# Mutating a nanobody against a Halogranum DUF2267 protein

## The sequences and the site

The target was a DUF2267 domain-containing protein from Halogranum: MNYDEFVRTVQAQSDLQTESAVAAAAESILSVLGERLSHGQAEDLAAGLPDNLAAAVTQSDGNADEFDADEFIERVRRREEEHAELDGNDAATHVRSVLVGLTESTDDDRWDDTLAQLPEDFQRLYEA

The starting binder was a nanobody (VHH): EVQLVESGGGLVQAGGSLRLSCVASGIDISKYLHAWYRQPPGNERDWVATILRRKTLYADSVKGRFTVSRDNAKNTLYLQMNSLEPEDTATYYCWDLKSNIWGQGTLVTVSS

This is the structural model for those sequences.
């Protein structure tokens, strides 16, 4: 993964202005993604990610929760409320921006495989 | 000045086929994430298909009947629709990830 390109992509798509804010948003979003993924899916994705994002996506206990795209955004909002530099009201924009960054900056096979495994309503997360 | 222009919509009888085109300008359609959506009359916009670098994802309702392709030389995305049903009646839109730009749409009407 090209992490500098990822940070720049997220900044261009959002109001996140610092690398630390981008990292905090990306970690929150990858943690919620890890809750939706099985342990094996999370491990496969993590292998292509930098250490902080790999740690975030693999935090779950391996029991994939079933929830839709709206609940995804709500879980991100709640996690962002725990960070002083993030505004949870912008969670939908942050989600879109981080997913665009992952699409542009990661190994295509790993992220593309992850997208293929998610419920089809998750495609709407890109359009927020 | 990104633009996406859909064409090829029209009236078709159930069981028929139709091919939609999406001509892009101001972007390079060979960049991998683009999508087709549709909006049935009086309803929300529904996802149809997403084009990735090495695979295409389809909504369950269209899988096996619809096929997406692209022609990079013409900067054009296609949606081949076979075995059309009245439930496929909608305005069809193409969408580009990076610019977050939608086309104007092309209407497909499937009569029974």
């Amino acid at each position: 993964m090209n992490y500098d390109e990822f940070v720049r992509t997220v900044q261009a798509q959002s109001d996140l202005q610092t690398e630390s804010a981008v990292a905090a948003a990306a970690e929150s979003i990858l943690s919620v993604l890890g809750e939706r993924l099985s342990h094996g899916q999370a491990e496969d994705l993590a292998a292509g990610l930098p250490d902080n994002l790999a740690a975030a996506v693999t935090q779950s206990d391996g029991n994939a929760d079933e929830f839709d795209a709206d609940e995804f955004i709500e879980r991100v909002r709640r996690r962002e409320e725990e960070h002083a530099e993030l505004d949870g009201n912008d969670a939908a924009t942050h989600v879109r921006s981080v997913l665009v960054g992952l699409t542009e900056s990661t190994d295509d096979d790993r992220w593309d495989d992850t997208l293929a495994q998610l419920p089809e309503d998750f495609q709407r997360l890109y359009e927020a | 000045e990104v633009q996406l222009v859909e064409s090829g919509g029209g009236l078709v009888q159930a069981g028929g086929s139709l091919r939609l085109s999406c001509v892009a300008s101001g972007i390079d359609i060979s960049k991998y994430l683009h999508a087709w959506y549709r909006q049935p009359p009086g309803n929300e916009r529904d996802w149809v298909a997403t084009i990735l670098r090495r695979k295409t994802l389809y909504a369950d309702s269209v899988k096996g009947r619809f096929t997406v392709s692209r022609d990079n030389a013409k900067n054009t995305l296609y949606l081949q629709m076979n075995s059309l049903e009245p439930e496929d009646t909608a305005t069809y839109y193409c969408w580009d990830l990076k610019s977050n730009i939608w086309g104007q749409g092309t209407l497909v009407t499937v009569s029974s």

Residues are numbered sequentially along each chain, not by an antibody scheme. All structures and outcomes came from computation, not from experiment.

The site was mostly helical and rich in acids, including Asp109, Asp112, Asp113, Glu120 and Glu127. Among them, target Val100, Thr103, Leu115, Ala116 and Tyr126 offered surface for nonpolar packing. The nanobody met this site with its three CDR loops and part of its framework.

Each step mutated the parent sequence, meaning the best design up to that point, and was compared with it.

## Step 1: L57S

Binder Leu57, in CDR2, rested against target Leu115 and Ala116. In terms of predicted binding, L57S made the binder far inferior to the parent sequence. No reliable complex emerged. Serine was probably too small and polar to cover this hydrophobic patch.

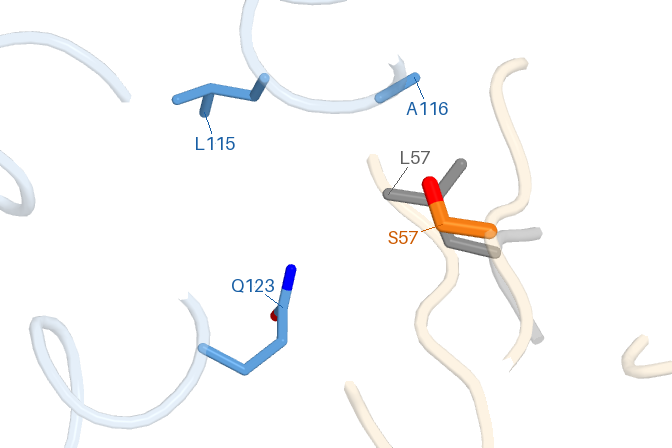
L57S, with the old side chain in gray, the new one in orange, and target Leu115, Ala116 and Gln123 in blue. Dashes in these pictures mark polar contacts in a single prediction; only those that persist from model to model count as bonds in the text.

## Step 2: L52R+L57V

This pair changed Leu57 along with its CDR2 neighbor Leu52, which lay against target Asp112. In the L52R+L57V variant, computed recognition of the target was much poorer. The binder could not be placed with confidence. Lost leucine packing was a plausible cause, but neither mutation could be blamed individually.

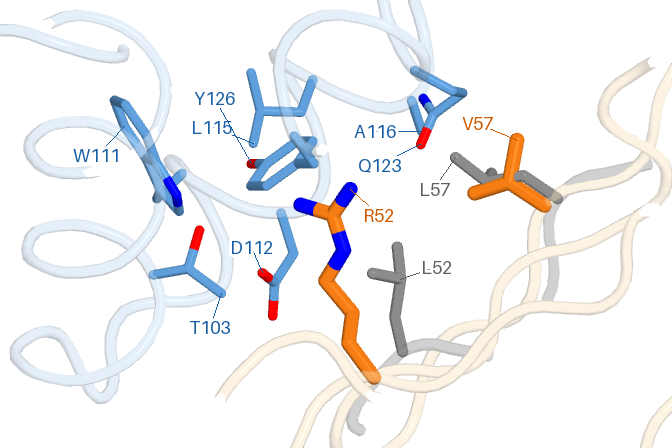
L52R+L57V among target residues including Asp112, Leu115 and Ala116.

## Step 3: Y32K

Consider Y32K, at a CDR1 tyrosine that only grazed target Thr103. Relative to the parent sequence, predicted affinity was raised, and the mutation was carried forward. Lys32 formed a salt bridge with target Glu104. A positive charge may have suited this acidic surface generally, beyond that particular pairing.

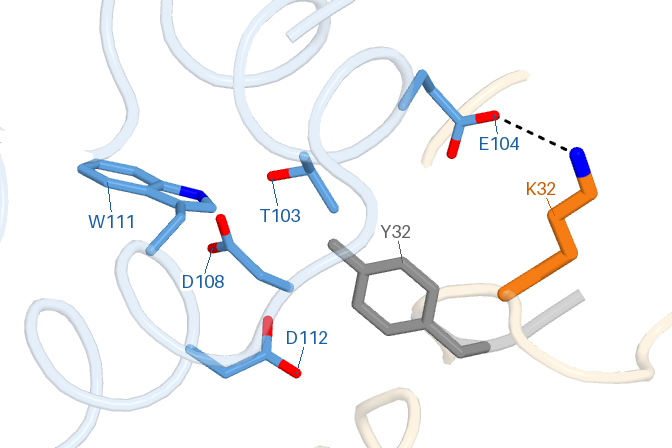
Y32K near target Thr103, Glu104 and Asp108.

## Step 4: K32Y+L57F

Here Lys32, the partner of target Glu104, reverted to tyrosine, while Leu57, on target Leu115 and Ala116, became phenylalanine. K32Y+L57F was predicted to make the binder far inferior to its parent.

Tyr32 touched Glu104 without a salt bridge, and Phe57 kept leucine's partners. Binder Arg53 gained a salt bridge to target Asp112, but Leu52 left target Leu115. The lost charge, crowding by the ring, or both could have been responsible.

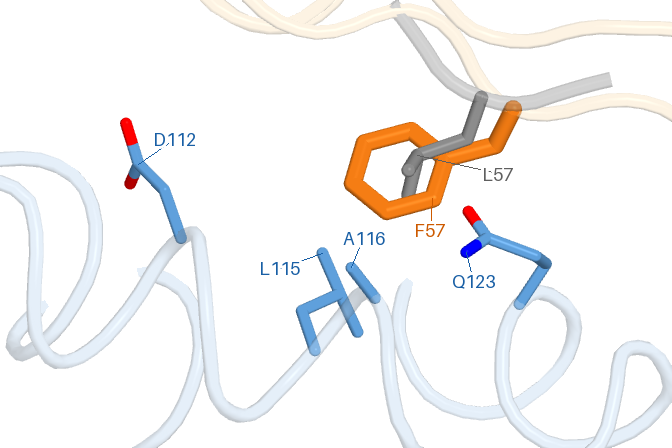
L57F beside target Asp112, Leu115, Ala116 and Gln123.

## Step 5: L52W

In the parent sequence, binder Leu52 now touched target Leu115 as well as Asp112. In the L52W variant, modelled recognition was much poorer. No dependable binding geometry was found, suggesting that the space could not accommodate tryptophan.

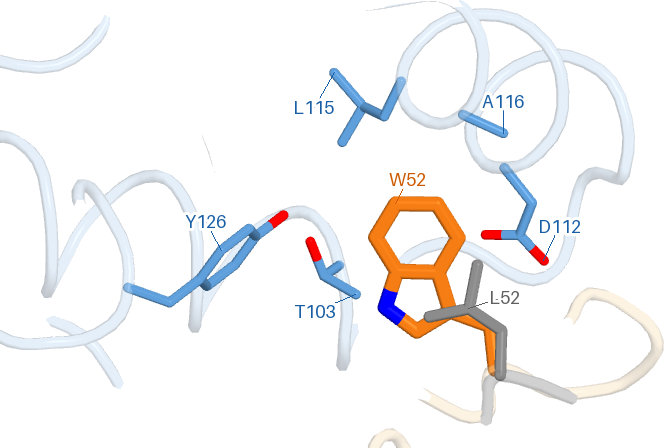
L52W with target residues including Thr103, Asp112 and Leu115.

## Step 6: L33V

Consider L33V, which shortened a CDR1 side chain lying against target Thr103 and Tyr126. Predicted affinity was essentially neither raised nor lowered, and the parent sequence was retained.

Val33 reached only Thr103. The salt bridge from binder Lys32 and the packing of binder Lys55 against target Asp113 also disappeared, so these contacts seemed dispensable.

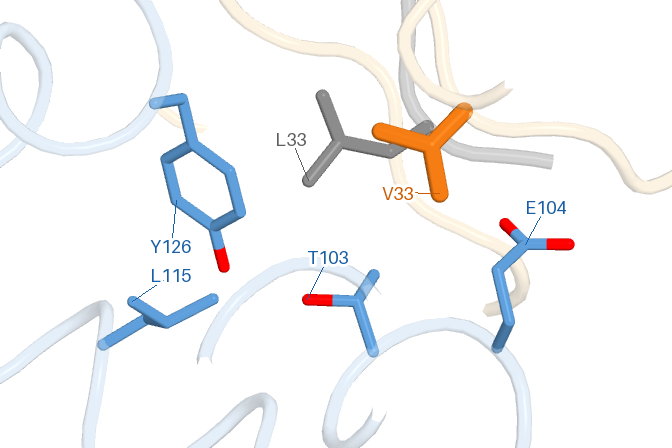
L33V near target Thr103, Glu104, Leu115 and Tyr126.

## Step 7: L52N+K98L

Binder Leu52 contacted target Asp112 and Leu115. Lys98, in CDR3, leaned on target Glu104 and hydrogen-bonded through its backbone to target Gln13. For binding the target, L52N+K98L was expected to be far inferior to the parent sequence. Without a credible complex, the loss of nonpolar surface at 52 could not be separated from the loss of charge at 98.

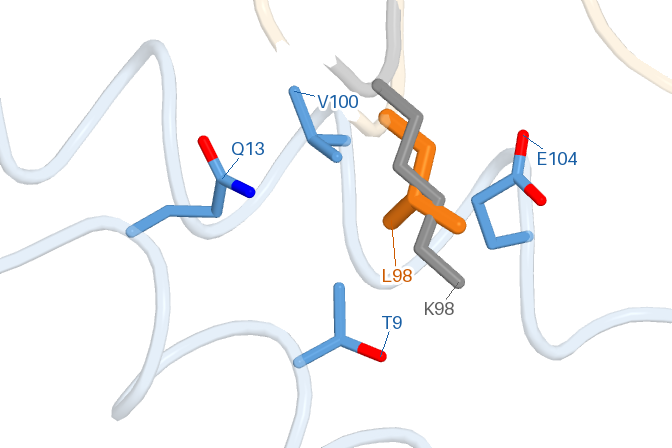
K98L with target Thr9, Gln13, Val100 and Glu104.

## Step 8: W95V

Binder Trp95, in CDR3, packed against target Tyr126. In the W95V variant, predicted recognition was roughly intact, though the mutation was not kept.

Val95 made no lasting target contact, and the Lys32 salt bridge and some packing by binder Lys55 and Leu97 were lost. Binder Lys98 may have compensated, gaining a salt bridge to target Glu104 and a backbone hydrogen bond to target Arg96.

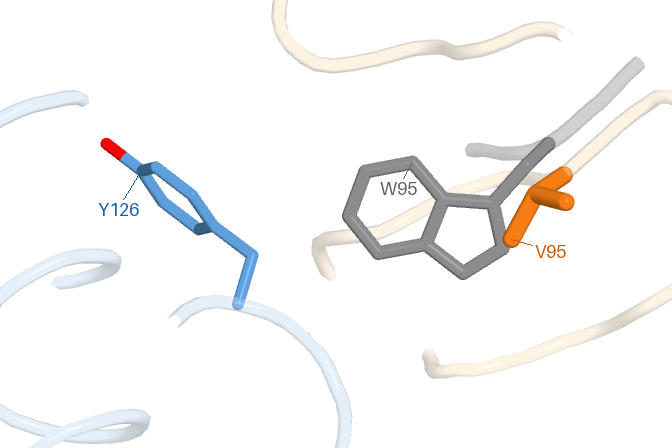
W95V beside target Tyr126.

## Step 9: L57F+N100K

Consider L57F+N100K. Leu57 covered target Leu115 and Ala116, and Asn100, in CDR3, touched target Arg96. Relative to the parent sequence, computed affinity was lowered.

Lys100 put a positive charge beside Arg96, probably unfavorably. Phe57 kept its patch, and as in step 4, binder Arg53 paired with target Asp112 while Leu52 lost target Leu115. The recurrence suggested that the ring rearranged CDR2, although its cost was not isolated.

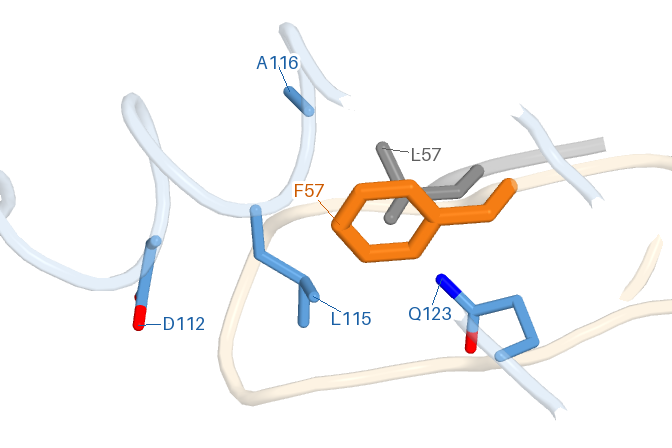
L57F with target Asp112, Leu115, Ala116 and Gln123.

## Step 10: L52R

Binder Leu52, against target Asp112 and Leu115, was now changed to arginine alone. In modelled binding, L52R made the binder far inferior to its parent.

Arg52 formed a salt bridge with Asp112 but gave up Leu115, and binder Thr50 lost its hydrogen bond to target Gln123. A new charge pair apparently could not make up for leucine's fit.

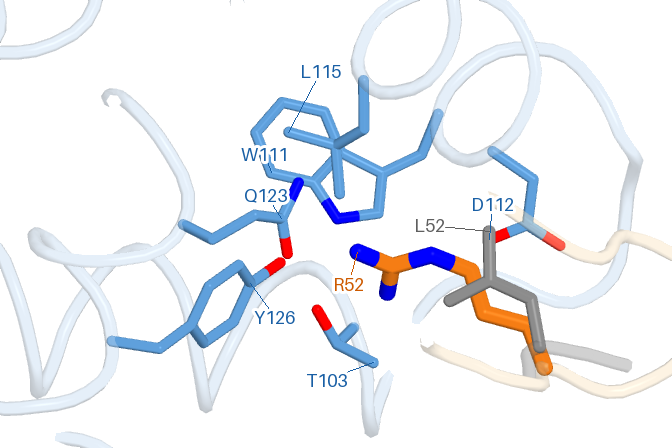
L52R among target residues including Asp112, Leu115 and Gln123.

## Step 11: L97D

Binder Leu97, in CDR3, nestled against target Val100, Thr103 and Tyr126, with its backbone hydrogen-bonded to Arg96. In the L97D variant, predicted recognition was much poorer.

Of those partners, Asp97 kept only Val100, and it sat close to target Glu104. The likely penalty was placing a carboxylate on nonpolar surface beside another acid.

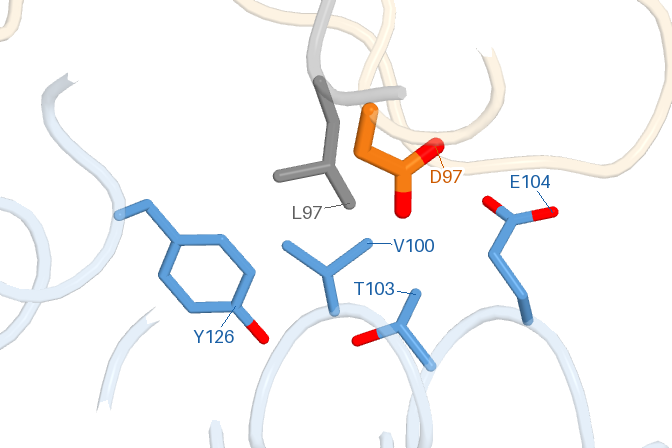
L97D near target Val100, Thr103, Glu104 and Tyr126.

## Step 12: L52H+L97W

Consider L52H+L97W, which put rings in place of the leucines facing target Asp112 and Leu115, and Val100, Thr103 and Tyr126, respectively. Expected affinity was greatly lowered relative to the parent sequence. No trustworthy arrangement was obtained, and poor fit at either position could have been the cause.

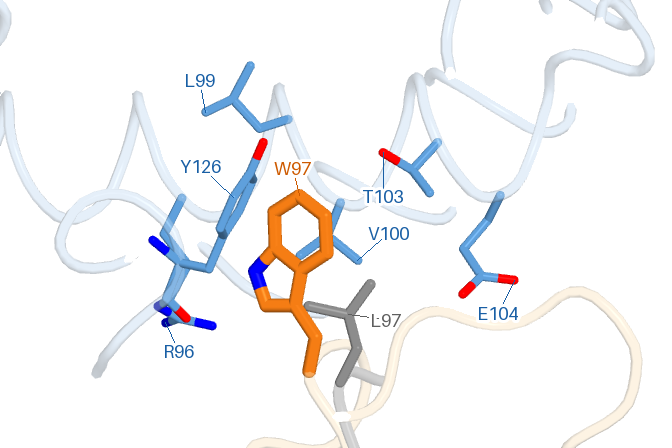
L97W with target residues including Arg96, Val100, Thr103 and Tyr126.

## Step 13: T50V+L97Y

Binder Thr50, in CDR2, hydrogen-bonded to target Gln123, while Leu97 lay on target Val100, Thr103 and Tyr126. T50V+L97Y was predicted to leave binding inferior to that of the parent sequence.

Val50 touched Gln123 but lacked the hydroxyl to bond with it. Tyr97 kept leucine's contacts and added a hydrogen bond to target Glu104. New salt bridges appeared elsewhere, yet binder Leu52 and Leu57 both left target Leu115. The CDR2 losses may have outweighed the gains, whichever mutation caused them.

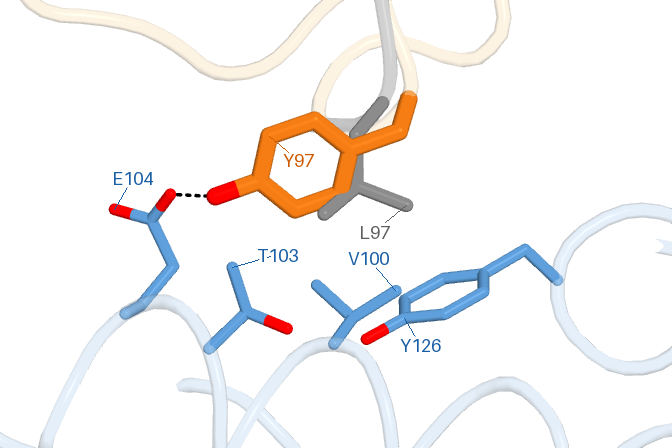
L97Y beside target Val100, Thr103, Glu104 and Tyr126.

## Step 14: L33E

Binder Leu33 contacted target Thr103 and Tyr126. In the L33E variant, computed recognition was much poorer, and the complex could not be modelled reliably. Since valine had been tolerated, the problem was probably an acid at a nonpolar contact on an already negative surface.

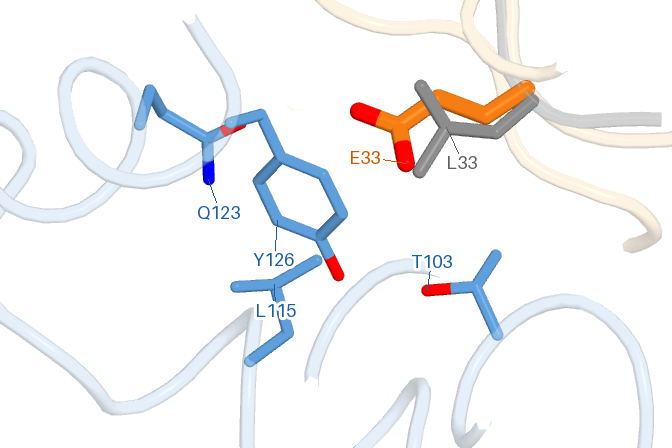
L33E with target Thr103, Leu115, Gln123 and Tyr126.

## Step 15: L97I

Consider L97I, which moved the branch point of the side chain touching target Val100, Thr103 and Tyr126. Predicted affinity was raised, and the mutation joined Y32K in the parent sequence.

Ile97 retained only Tyr126 and the backbone bond to target Arg96, and the Lys32 salt bridge disappeared. However, binder Arg54 bonded to the backbone of target Asp107, Trp95 reached target Glu127, and the Lys98 backbone bonded to Arg96. Local contacts did not explain the gain; the binder may have seated better overall.

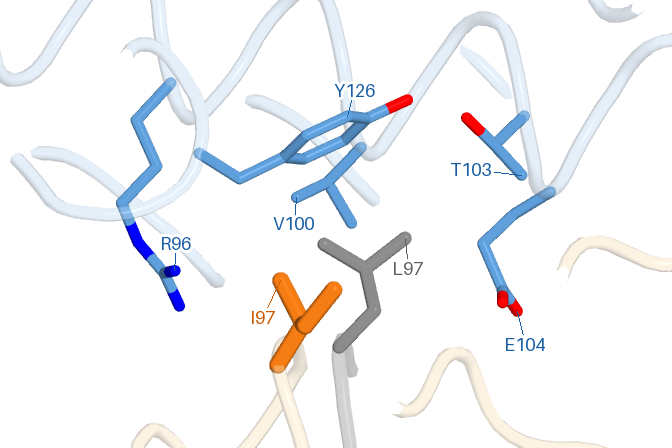
L97I among target Arg96, Val100, Thr103, Glu104 and Tyr126.

## Step 16: I97F

Binder Ile97 lay against target Tyr126 and bonded through its backbone to Arg96. In predicted binding, I97F made the binder inferior to the new parent sequence.

Phe97 regained target Val100 and Thr103, but CDR2 contacts shifted and binder Leu57 lost target Leu115. The ring may have gained local packing at the expense of fit elsewhere.

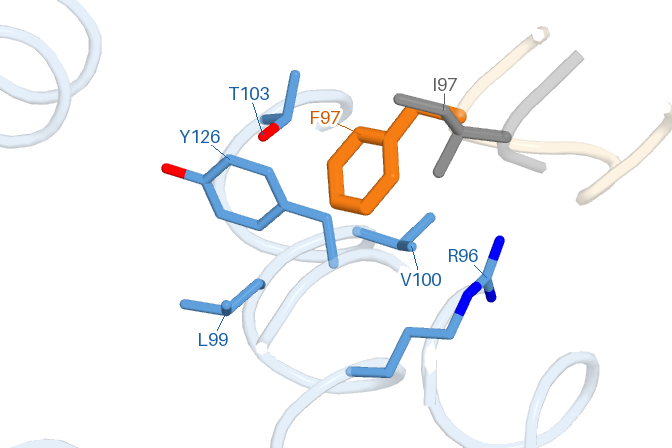
I97F near target Arg96, Leu99, Val100, Thr103 and Tyr126.

## Step 17: H34L+R54T

Binder His34, in CDR1, had no persistent target contact. Arg54, in CDR2, formed a salt bridge with target Asp109 and bonded to the backbone of Asp107. In the H34L+R54T variant, modelled recognition was better, and both mutations entered the parent sequence.

Thr54 rested on Asp109 and hydrogen-bonded to target Asp112 through side chain and backbone. Binder Arg53 gained bonds to Asp112 and the backbone of target Asp108. This network was a plausible reason, but Leu34, though still without a stable contact, might have helped indirectly.

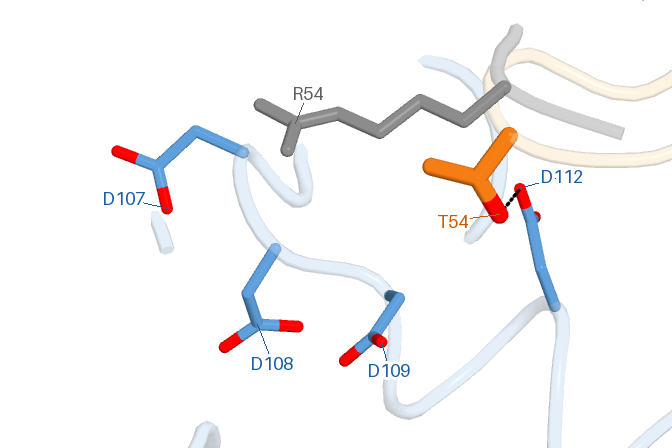
R54T with target Asp107, Asp108, Asp109 and Asp112.

## Step 18: I97F+K98W

Consider I97F+K98W. Ile97 touched target Tyr126, and Lys98 now formed a salt bridge with target Glu104. Relative to the parent sequence, computed affinity was greatly lowered.

Phe97 kept isoleucine's contacts. Trp98 lay against target Thr9 and Glu104 but could not pair charges. That loss may have added to the cost of I97F, which had been tested alone only in an earlier parent.

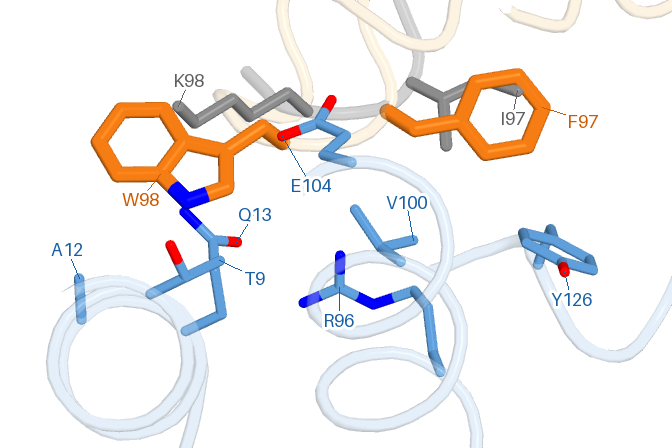
I97F+K98W among target residues including Thr9, Gln13, Glu104 and Tyr126.

## Step 19: L52P

Binder Leu52 still rested on target Asp112 and Leu115. L52P was predicted to make binding inferior to that of the parent sequence.

Pro52 kept both partners, but binder Arg53 and Lys55 lost contacts with Asp112, and Thr54 left target Asp109. Proline's constrained backbone probably distorted the loop.

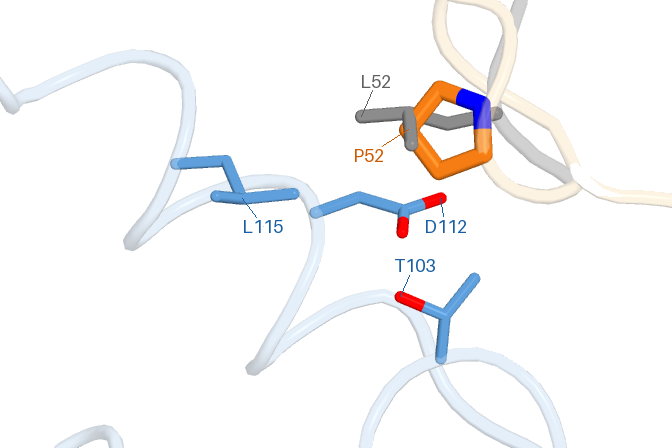
L52P beside target Thr103, Asp112 and Leu115.

## The final design: Y32K+H34L+R54T+L97I

The best design was the one from step 17: EVQLVESGGGLVQAGGSLRLSCVASGIDISKKLLAWYRQPPGNERDWVATILRTKTLYADSVKGRFTVSRDNAKNTLYLQMNSLEPEDTATYYCWDIKSNIWGQGTLVTVSS

It was predicted to bind far better than the starting nanobody, and its interface was modelled with confidence.

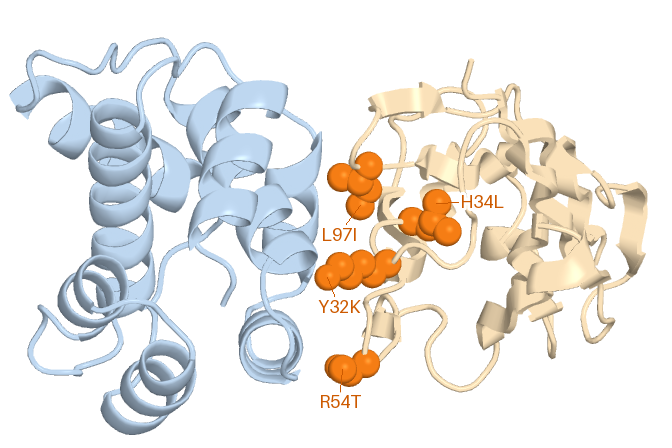
The final complex, with the target in pale blue, the binder in pale orange, and the side chains of Y32K+H34L+R54T+L97I as orange spheres.

## What this target wants from a binder

The predictions favored medium-sized aliphatic side chains at the packing positions: leucine at binder 52 and 57 over target Leu115, leucine or valine at 33 against target Thr103, and isoleucine at 97 against target Tyr126. Binder Trp95 could shrink to valine with little change.

Around these, they favored designs with lysine at 32 and 98, although only Lys98 paired with target Glu104 in the final model. Binder Arg53, Thr54 and Lys55 supplied polar partners for the target's acidic stretch from Asp107 to Asp113, with Thr54 tested only alongside Leu34. Binder Thr50 bonded to target Gln123, and the unmutated framework residues Tyr37, Arg45 and Trp47 met the target between Glu120 and Glu127.

The predictions disfavored acids at 33 and 97, serine at 57, and every replacement tried at 52. Variants with rings at 57 or 97, or without lysine at 98, also fared worse, though mostly in combined mutations. Overall, they favored preserving the aliphatic fit over adding a salt bridge or a larger ring at its expense.